Researcher: The target is a DUF2835 family protein from Gammaproteobacteria: MSNPGPAVSSIDVRLSIPAQEYLRLYQSGVANVSAVAVDGRRVQFPSRALRPFVTHQGVVGMFRLYLDEDNRLVNLVRV

The starting nanobody, numbered sequentially along its chain, is: QVQLQESGGGLVQAGGSLRLSCAASGSITNVLAMTWYRQAPGKQREWVATMWDFGGSDYASSVEGRFTLSRDNAKNTVYLQMNSLKPEDTAVYYCNLDTNTDDYWGQGTQVTVSS

This is the structural model for those sequences.
Amino acid sequence: MSNPGPAVSSIDVRLSIPAQEYLRLYQSGVANVSAVAVDGRRVQFPSRALRPFVTHQGVVGMFRLYLDEDNRLVNLVRV
Amino acid sequence: QVQLQESGGGLVQAGGSLRLSCAASGSITNVLAMTWYRQAPGKQREWVATMWDFGGSDYASSVEGRFTLSRDNAKNTVYLQMNSLKPEDTAVYYCNLDTNTDDYWGQGTQVTVSS
Repeated sequence: MSNPGPAVSSIDVRLSIPAQEYLRLYQSGVANVSAVAVDGRRVQFPSRALRPFVTHQGVVGMFRLYLDEDNRLVNLVRV
Repeated sequence: QVQLQESGGGLVQAGGSLRLSCAASGSITNVLAMTWYRQAPGKQREWVATMWDFGGSDYASSVEGRFTLSRDNAKNTVYLQMNSLKPEDTAVYYCNLDTNTDDYWGQGTQVTVSS
């Protein structure tokens, strides 16, 4: 499965990733973020999906992950 | 499309200095960061330094205090000033431009530091 299909579900996560933590993506090439969703599920998704939301404070806020039938990330938005 | 071109490499004696440039051409929007990496023969690529679009820079401990990032926004160019060079700094240096959607790589520039 090379491309995600249409979104069929969503998961909300609260993130508070300091800028120094995000820097590790460039230092070591770590590809995924792991988080616990609002509903308690553990989720893992590509860290580069957070690019639009990075500031000097890192990545902070409530985010909605839209997932396809294979649980691949279709889109990520701030809510 | 964005294209990156590194320049400024060459042969220098230990203790010397070089300034590398990474010039970007094409339509550049939504930049997040510009990063220098280096790779010596037979070794894994090593992170050197990152300059953030929102301000500030971070350096690998092996180069901190010796290397300095700067930029010229009018020329869409980022510089790596390398001072007090050591033979272990010998490598091909690559720049990487990270945007909201994609990342781009240059072709690299060779730096050779002789003792």

Where does it sit?

Modeller: On the target's helical residues A19, Q20, Y22, L23, Y26, Q27 and R51 to F53, and its loop residues V54 to H56. All structures and binding outcomes here are computed, not measured.

Researcher: The first variant combines V31I in CDR1 with W52M in CDR2. V31 has no steady contact, while W52 rests against target Y22, L23 and Y26. Which way does affinity shift?

Modeller: Upward, by prediction, so this becomes the parent sequence. I31 makes no steady contact either, and M52 keeps the tryptophan's partners. Flexible methionine may fit this hydrophobic patch more easily, though neither substitution appears alone here.

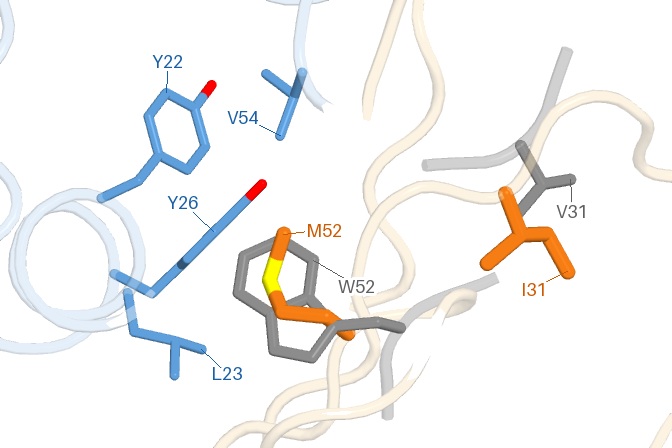
W52M and V31I near target Y22, L23, Y26 and V54, with old side chains gray, new ones orange and target residues blue. Dashes in these pictures mark polar contacts in a single prediction; the text follows the consensus of the predictions, so the two can differ.

Researcher: In CDR3, N100 lies against target R51 and T101 hydrogen-bonds to it through the backbone. Do N100R and T101W make a weaker binder?

Modeller: No, a stronger one is predicted, and both are carried forward. R100 hydrogen-bonds to the backbone of target R51 and V54 and leans on R51 and P52, while W101 keeps the backbone bond. Arginine's reach may help, but the pair shares the credit.

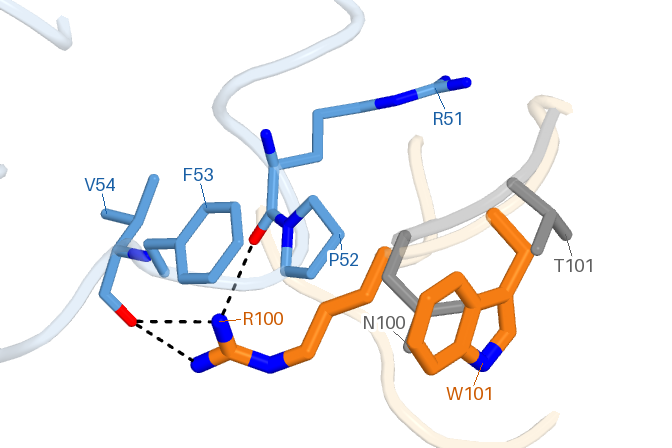
N100R and T101W beside target R51, P52, F53 and V54.

Researcher: F54 in CDR2 covers target A19, V54, T55 and H56. D98 in CDR3 hydrogen-bonds to target Y26 and forms a salt bridge with R51. What do F54A and D98P do to affinity?

Modeller: They lower predicted affinity sharply, leaving no reliable binding pose. Losing either the aromatic ring or the carboxylate could explain it, and proline may also distort the loop.

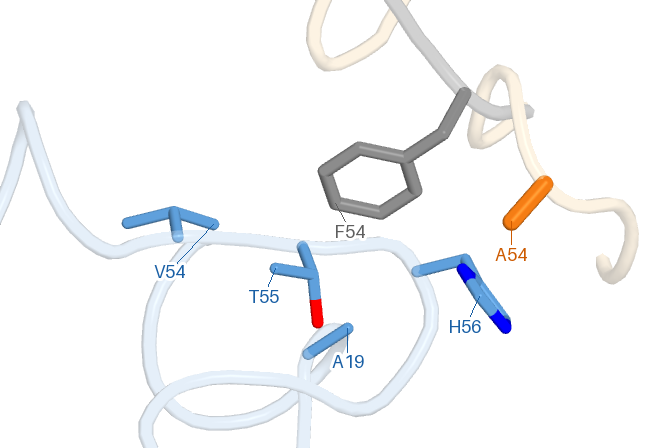
F54A near target A19, V54, T55 and H56.

Researcher: S57 in CDR2 grazes target Q20 and L23, and D103 in CDR3 grazes R51. Would you expect S57R with D103G to bind less well than the parent sequence?

Modeller: Yes, weaker binding is expected. R57 only brushes target L23, and G103 has no steady contact. The backbone bonds from binder Y37 to target Y26 and binder W101 to target R51 disappear. Glycine may loosen CDR3, although arginine could also be responsible.

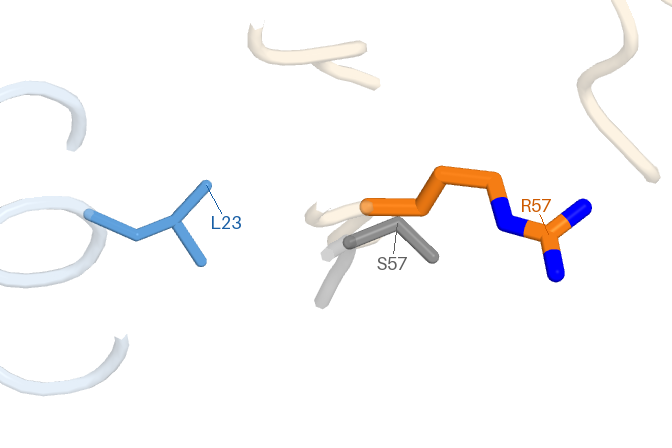
S57R beside target L23.

Researcher: L32 in CDR1 nestles against target Y22, R51 and V54. Does L32T gain or lose affinity together with D98N, which alters the partner of target Y26 and R51?

Modeller: It loses heavily in the prediction, and no dependable pose emerges. Threonine offers less hydrophobic surface, and neutral asparagine cannot form the salt bridge. Either might matter.

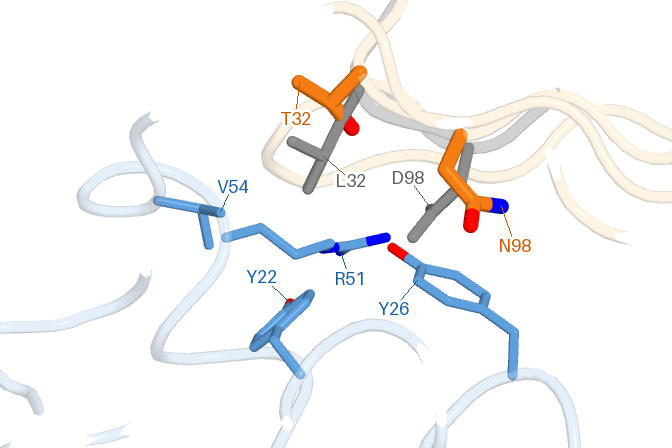
L32T and D98N, laid onto the earlier design's pose, near target Y22, Y26, R51 and V54.

Researcher: G56 in CDR2 just brushes target L23. Predict the direction for G56D.

Modeller: Neither; affinity is likely unchanged, and glycine stays. D56 only skims target A19, Q20 and L23. There seems to be room for a side chain, but a short, charged one gains little.

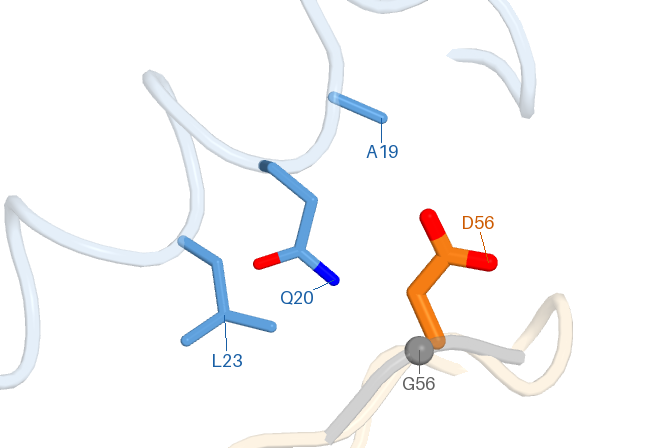
G56D beside target A19, Q20 and L23.

Researcher: Does F54Y, on the ring covering target A19 and the V54 to H56 loop, weaken binding?

Modeller: No, predicted binding is about the same, so phenylalanine remains. Y54 retains target T55 and H56 but loses A19 and V54, while binder D58 gains a hydrogen bond to target Q20. Either ring apparently serves.

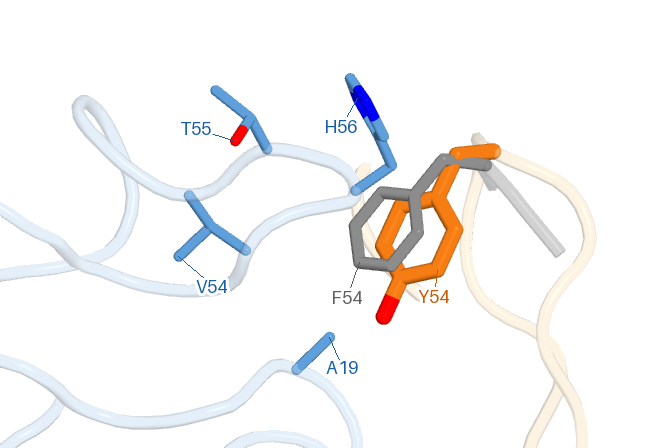
F54Y near target A19, V54, T55 and H56.

Researcher: M52 sits against target Y22, L23 and Y26. What does reverting it with M52W do?

Modeller: It lowers predicted affinity greatly, with no trustworthy pose. Tryptophan did fit in the starting design, so the effect seems to depend on context. Perhaps the other substitutions leave less room for a rigid, bulky ring.

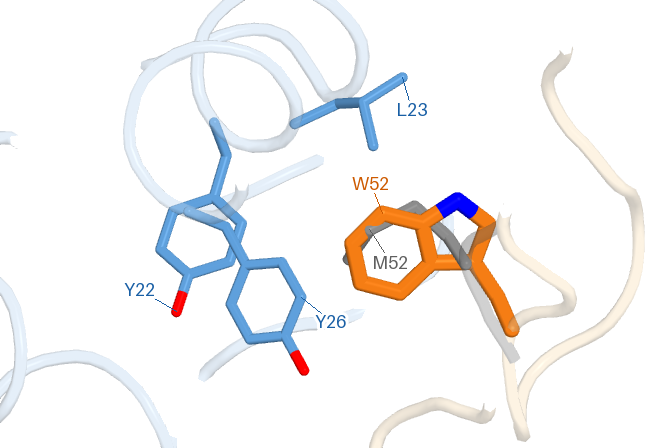
M52W beside target Y22, L23 and Y26.

Researcher: Next, D98N is paired with D102G in CDR3. D98 engages target Y26 and R51, whereas D102 hardly reaches R51. Would you anticipate weaker binding?

Modeller: Yes, much weaker binding is anticipated, and the pose is uncertain. Both D98N variants fare this way, which suggests the charge matters, though this one also removes a second aspartate near target R51.

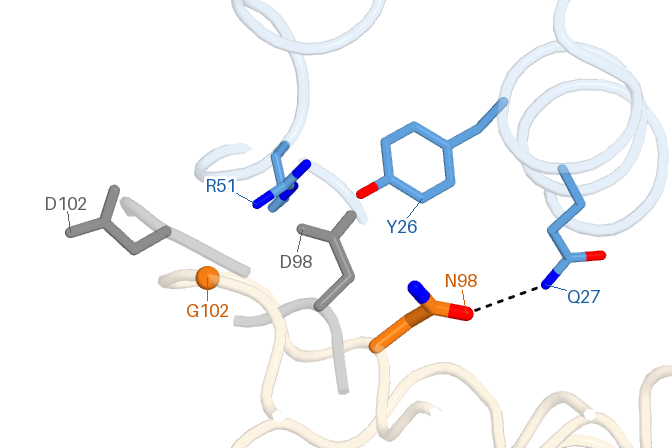
D98N and D102G near target Y26, Q27 and R51.

Researcher: Does S57R with D98W gain or lose affinity? The serine skims target Q20 and L23, and the aspartate links Y26 and R51.

Modeller: It is predicted to lose a great deal, with no convincing pose. Tryptophan puts uncharged bulk where the salt bridge was. S57R does less harm in its other pairing, so D98W is the likelier cause.

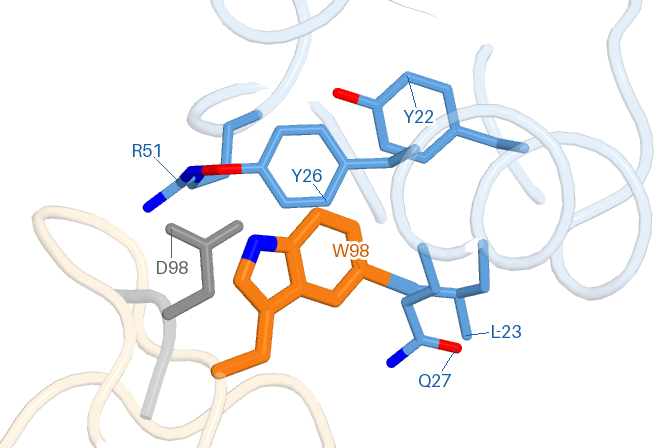
D98W among target Y22, L23, Y26, Q27 and R51.

Researcher: Which way does G56L move affinity, given the glycine's faint contact with target L23?

Modeller: Upward; affinity likely rises, and this is the new parent sequence. L56 packs against target A19, Q20 and L23, and binder D58 gains a hydrogen bond to Q20. Leucine probably buries a largely nonpolar helix surface that aspartate only skims.

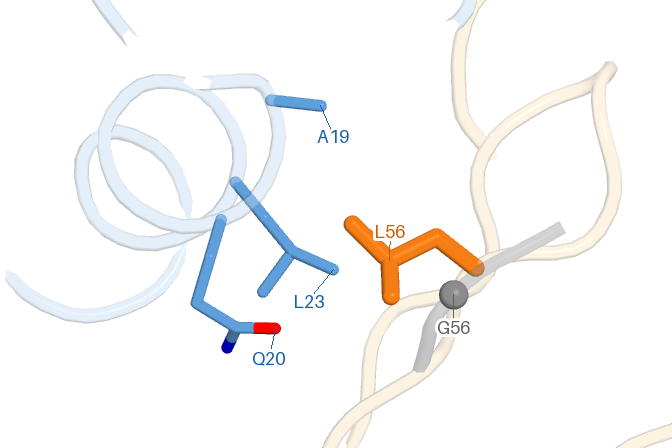
G56L beside target A19, Q20 and L23.

Researcher: L32 contacts target Y22, R51 and V54. W101 has its backbone bond to target R51 and now rests on P52. Do L32V and W101T weaken the binder?

Modeller: No, predicted binding holds level, and the parent sequence stands. V32 keeps only target V54, and T101 keeps only the backbone bond. Binder R100 also loses its hydrogen bonds to the target backbone. The contacts don't explain why this costs so little.

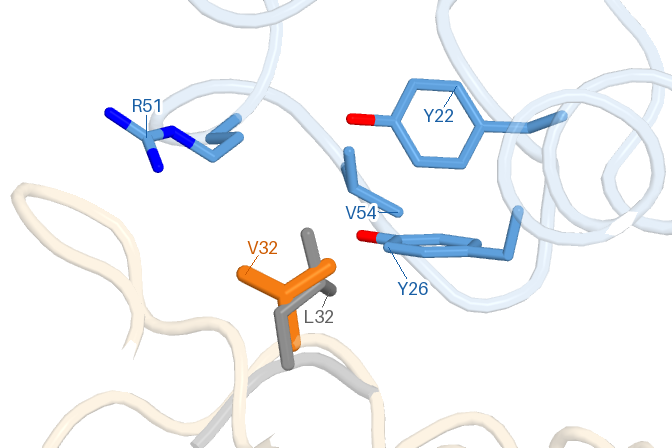
L32V near target Y22, Y26, R51 and V54.

Researcher: T35 in CDR1 lightly touches target Y26. R100 bonds to the backbone of target R51 and V54 and lies along R51 and P52. What do T35I and R100A do?

Modeller: They lower predicted affinity. I35 presses on target Y26, but A100 scarcely reaches R51 and P52. Losing arginine's long side chain may be the cost, or isoleucine may crowd the tyrosine.

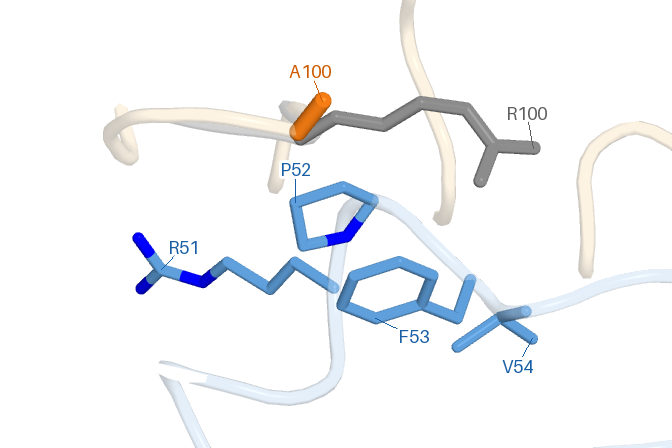
R100A beside target R51, P52, F53 and V54.

Researcher: Would W101T alone, replacing the ring on target P52, be expected to bind less well?

Modeller: No, comparable binding is expected, and tryptophan stays. T101 gives up target P52 but preserves the backbone bond to R51, which needs no particular side chain. This hints that N100R drove the earlier paired gain.

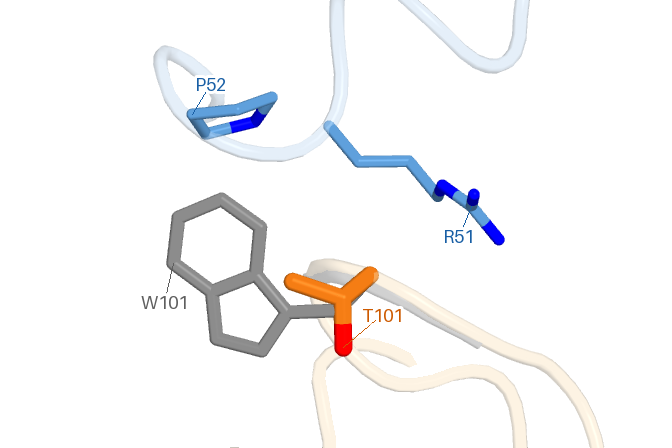
W101T beside target R51 and P52.

Researcher: And L32V alone, shortening the side chain against target Y22, R51 and V54: gain or loss?

Modeller: Neither; modelled affinity is conserved, and leucine stays. V32 touches only target V54, while binder R100 loses its backbone bonds and its packing on target R51. A smaller hydrophobic residue seems sufficient, and those arginine contacts look dispensable in this setting.

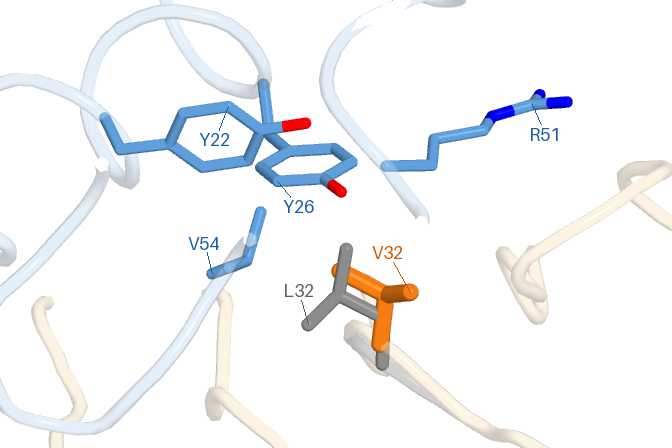
L32V near target Y22, Y26, R51 and V54.

Researcher: T35 grazes target Y26, and D103 grazes target R51. Predict the direction for T35F with D103E.

Modeller: Downward; affinity likely drops steeply. F35 packs against target Y26 and Q27, and both E103 and D98 form salt bridges with target R48. However, binder Y37 loses its hydrogen bond to the Y26 backbone, and binder T50 loses contact with Y26. The added ring may wedge that tyrosine away, though D103E could contribute.

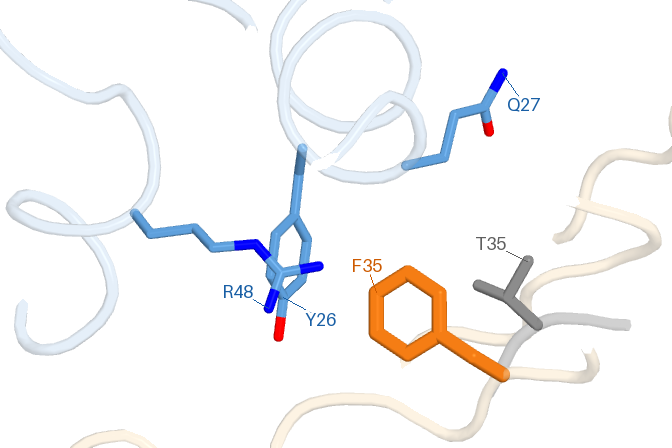
T35F near target Y26, Q27 and R48.

Researcher: Which design is best overall?

Modeller: The one carrying V31I, W52M, G56L, N100R and T101W, predicted to bind far better than the start: QVQLQESGGGLVQAGGSLRLSCAASGSITNILAMTWYRQAPGKQREWVATMMDFGLSDYASSVEGRFTLSRDNAKNTVYLQMNSLKPEDTAVYYCNLDTRWDDYWGQGTQVTVSS

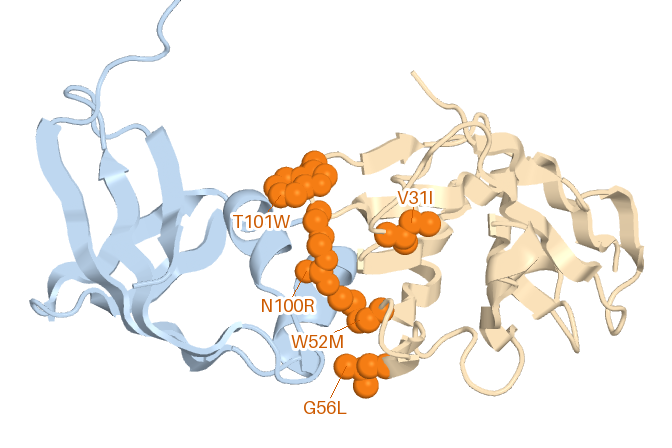
The whole final complex, with the target pale blue, the binder pale orange and side chains that differ from the start as orange spheres.

Researcher: What does this target want from a binder?

Modeller: The predictions favor hydrophobic cover on its helix: flexible methionine at binder position 52 against target Y22, L23 and Y26, and leucine at 56 against A19, Q20 and L23. They favor aspartate at binder position 98, linking target Y26 and R51. Every variant replacing it fares much worse, although each carries another substitution. Arginine at 100 probably helps, and binder Y37's bond to the target Y26 backbone looks worth preserving.

Binder position 54 accepts phenylalanine or tyrosine against the target's loop, 32 accepts leucine or valine, and 101 accepts tryptophan or threonine. The predictions argue against restoring tryptophan at 52. Less certainly, since those substitutions come in pairs, they also discourage bulk at 35, arginine at 57 and replacing D103.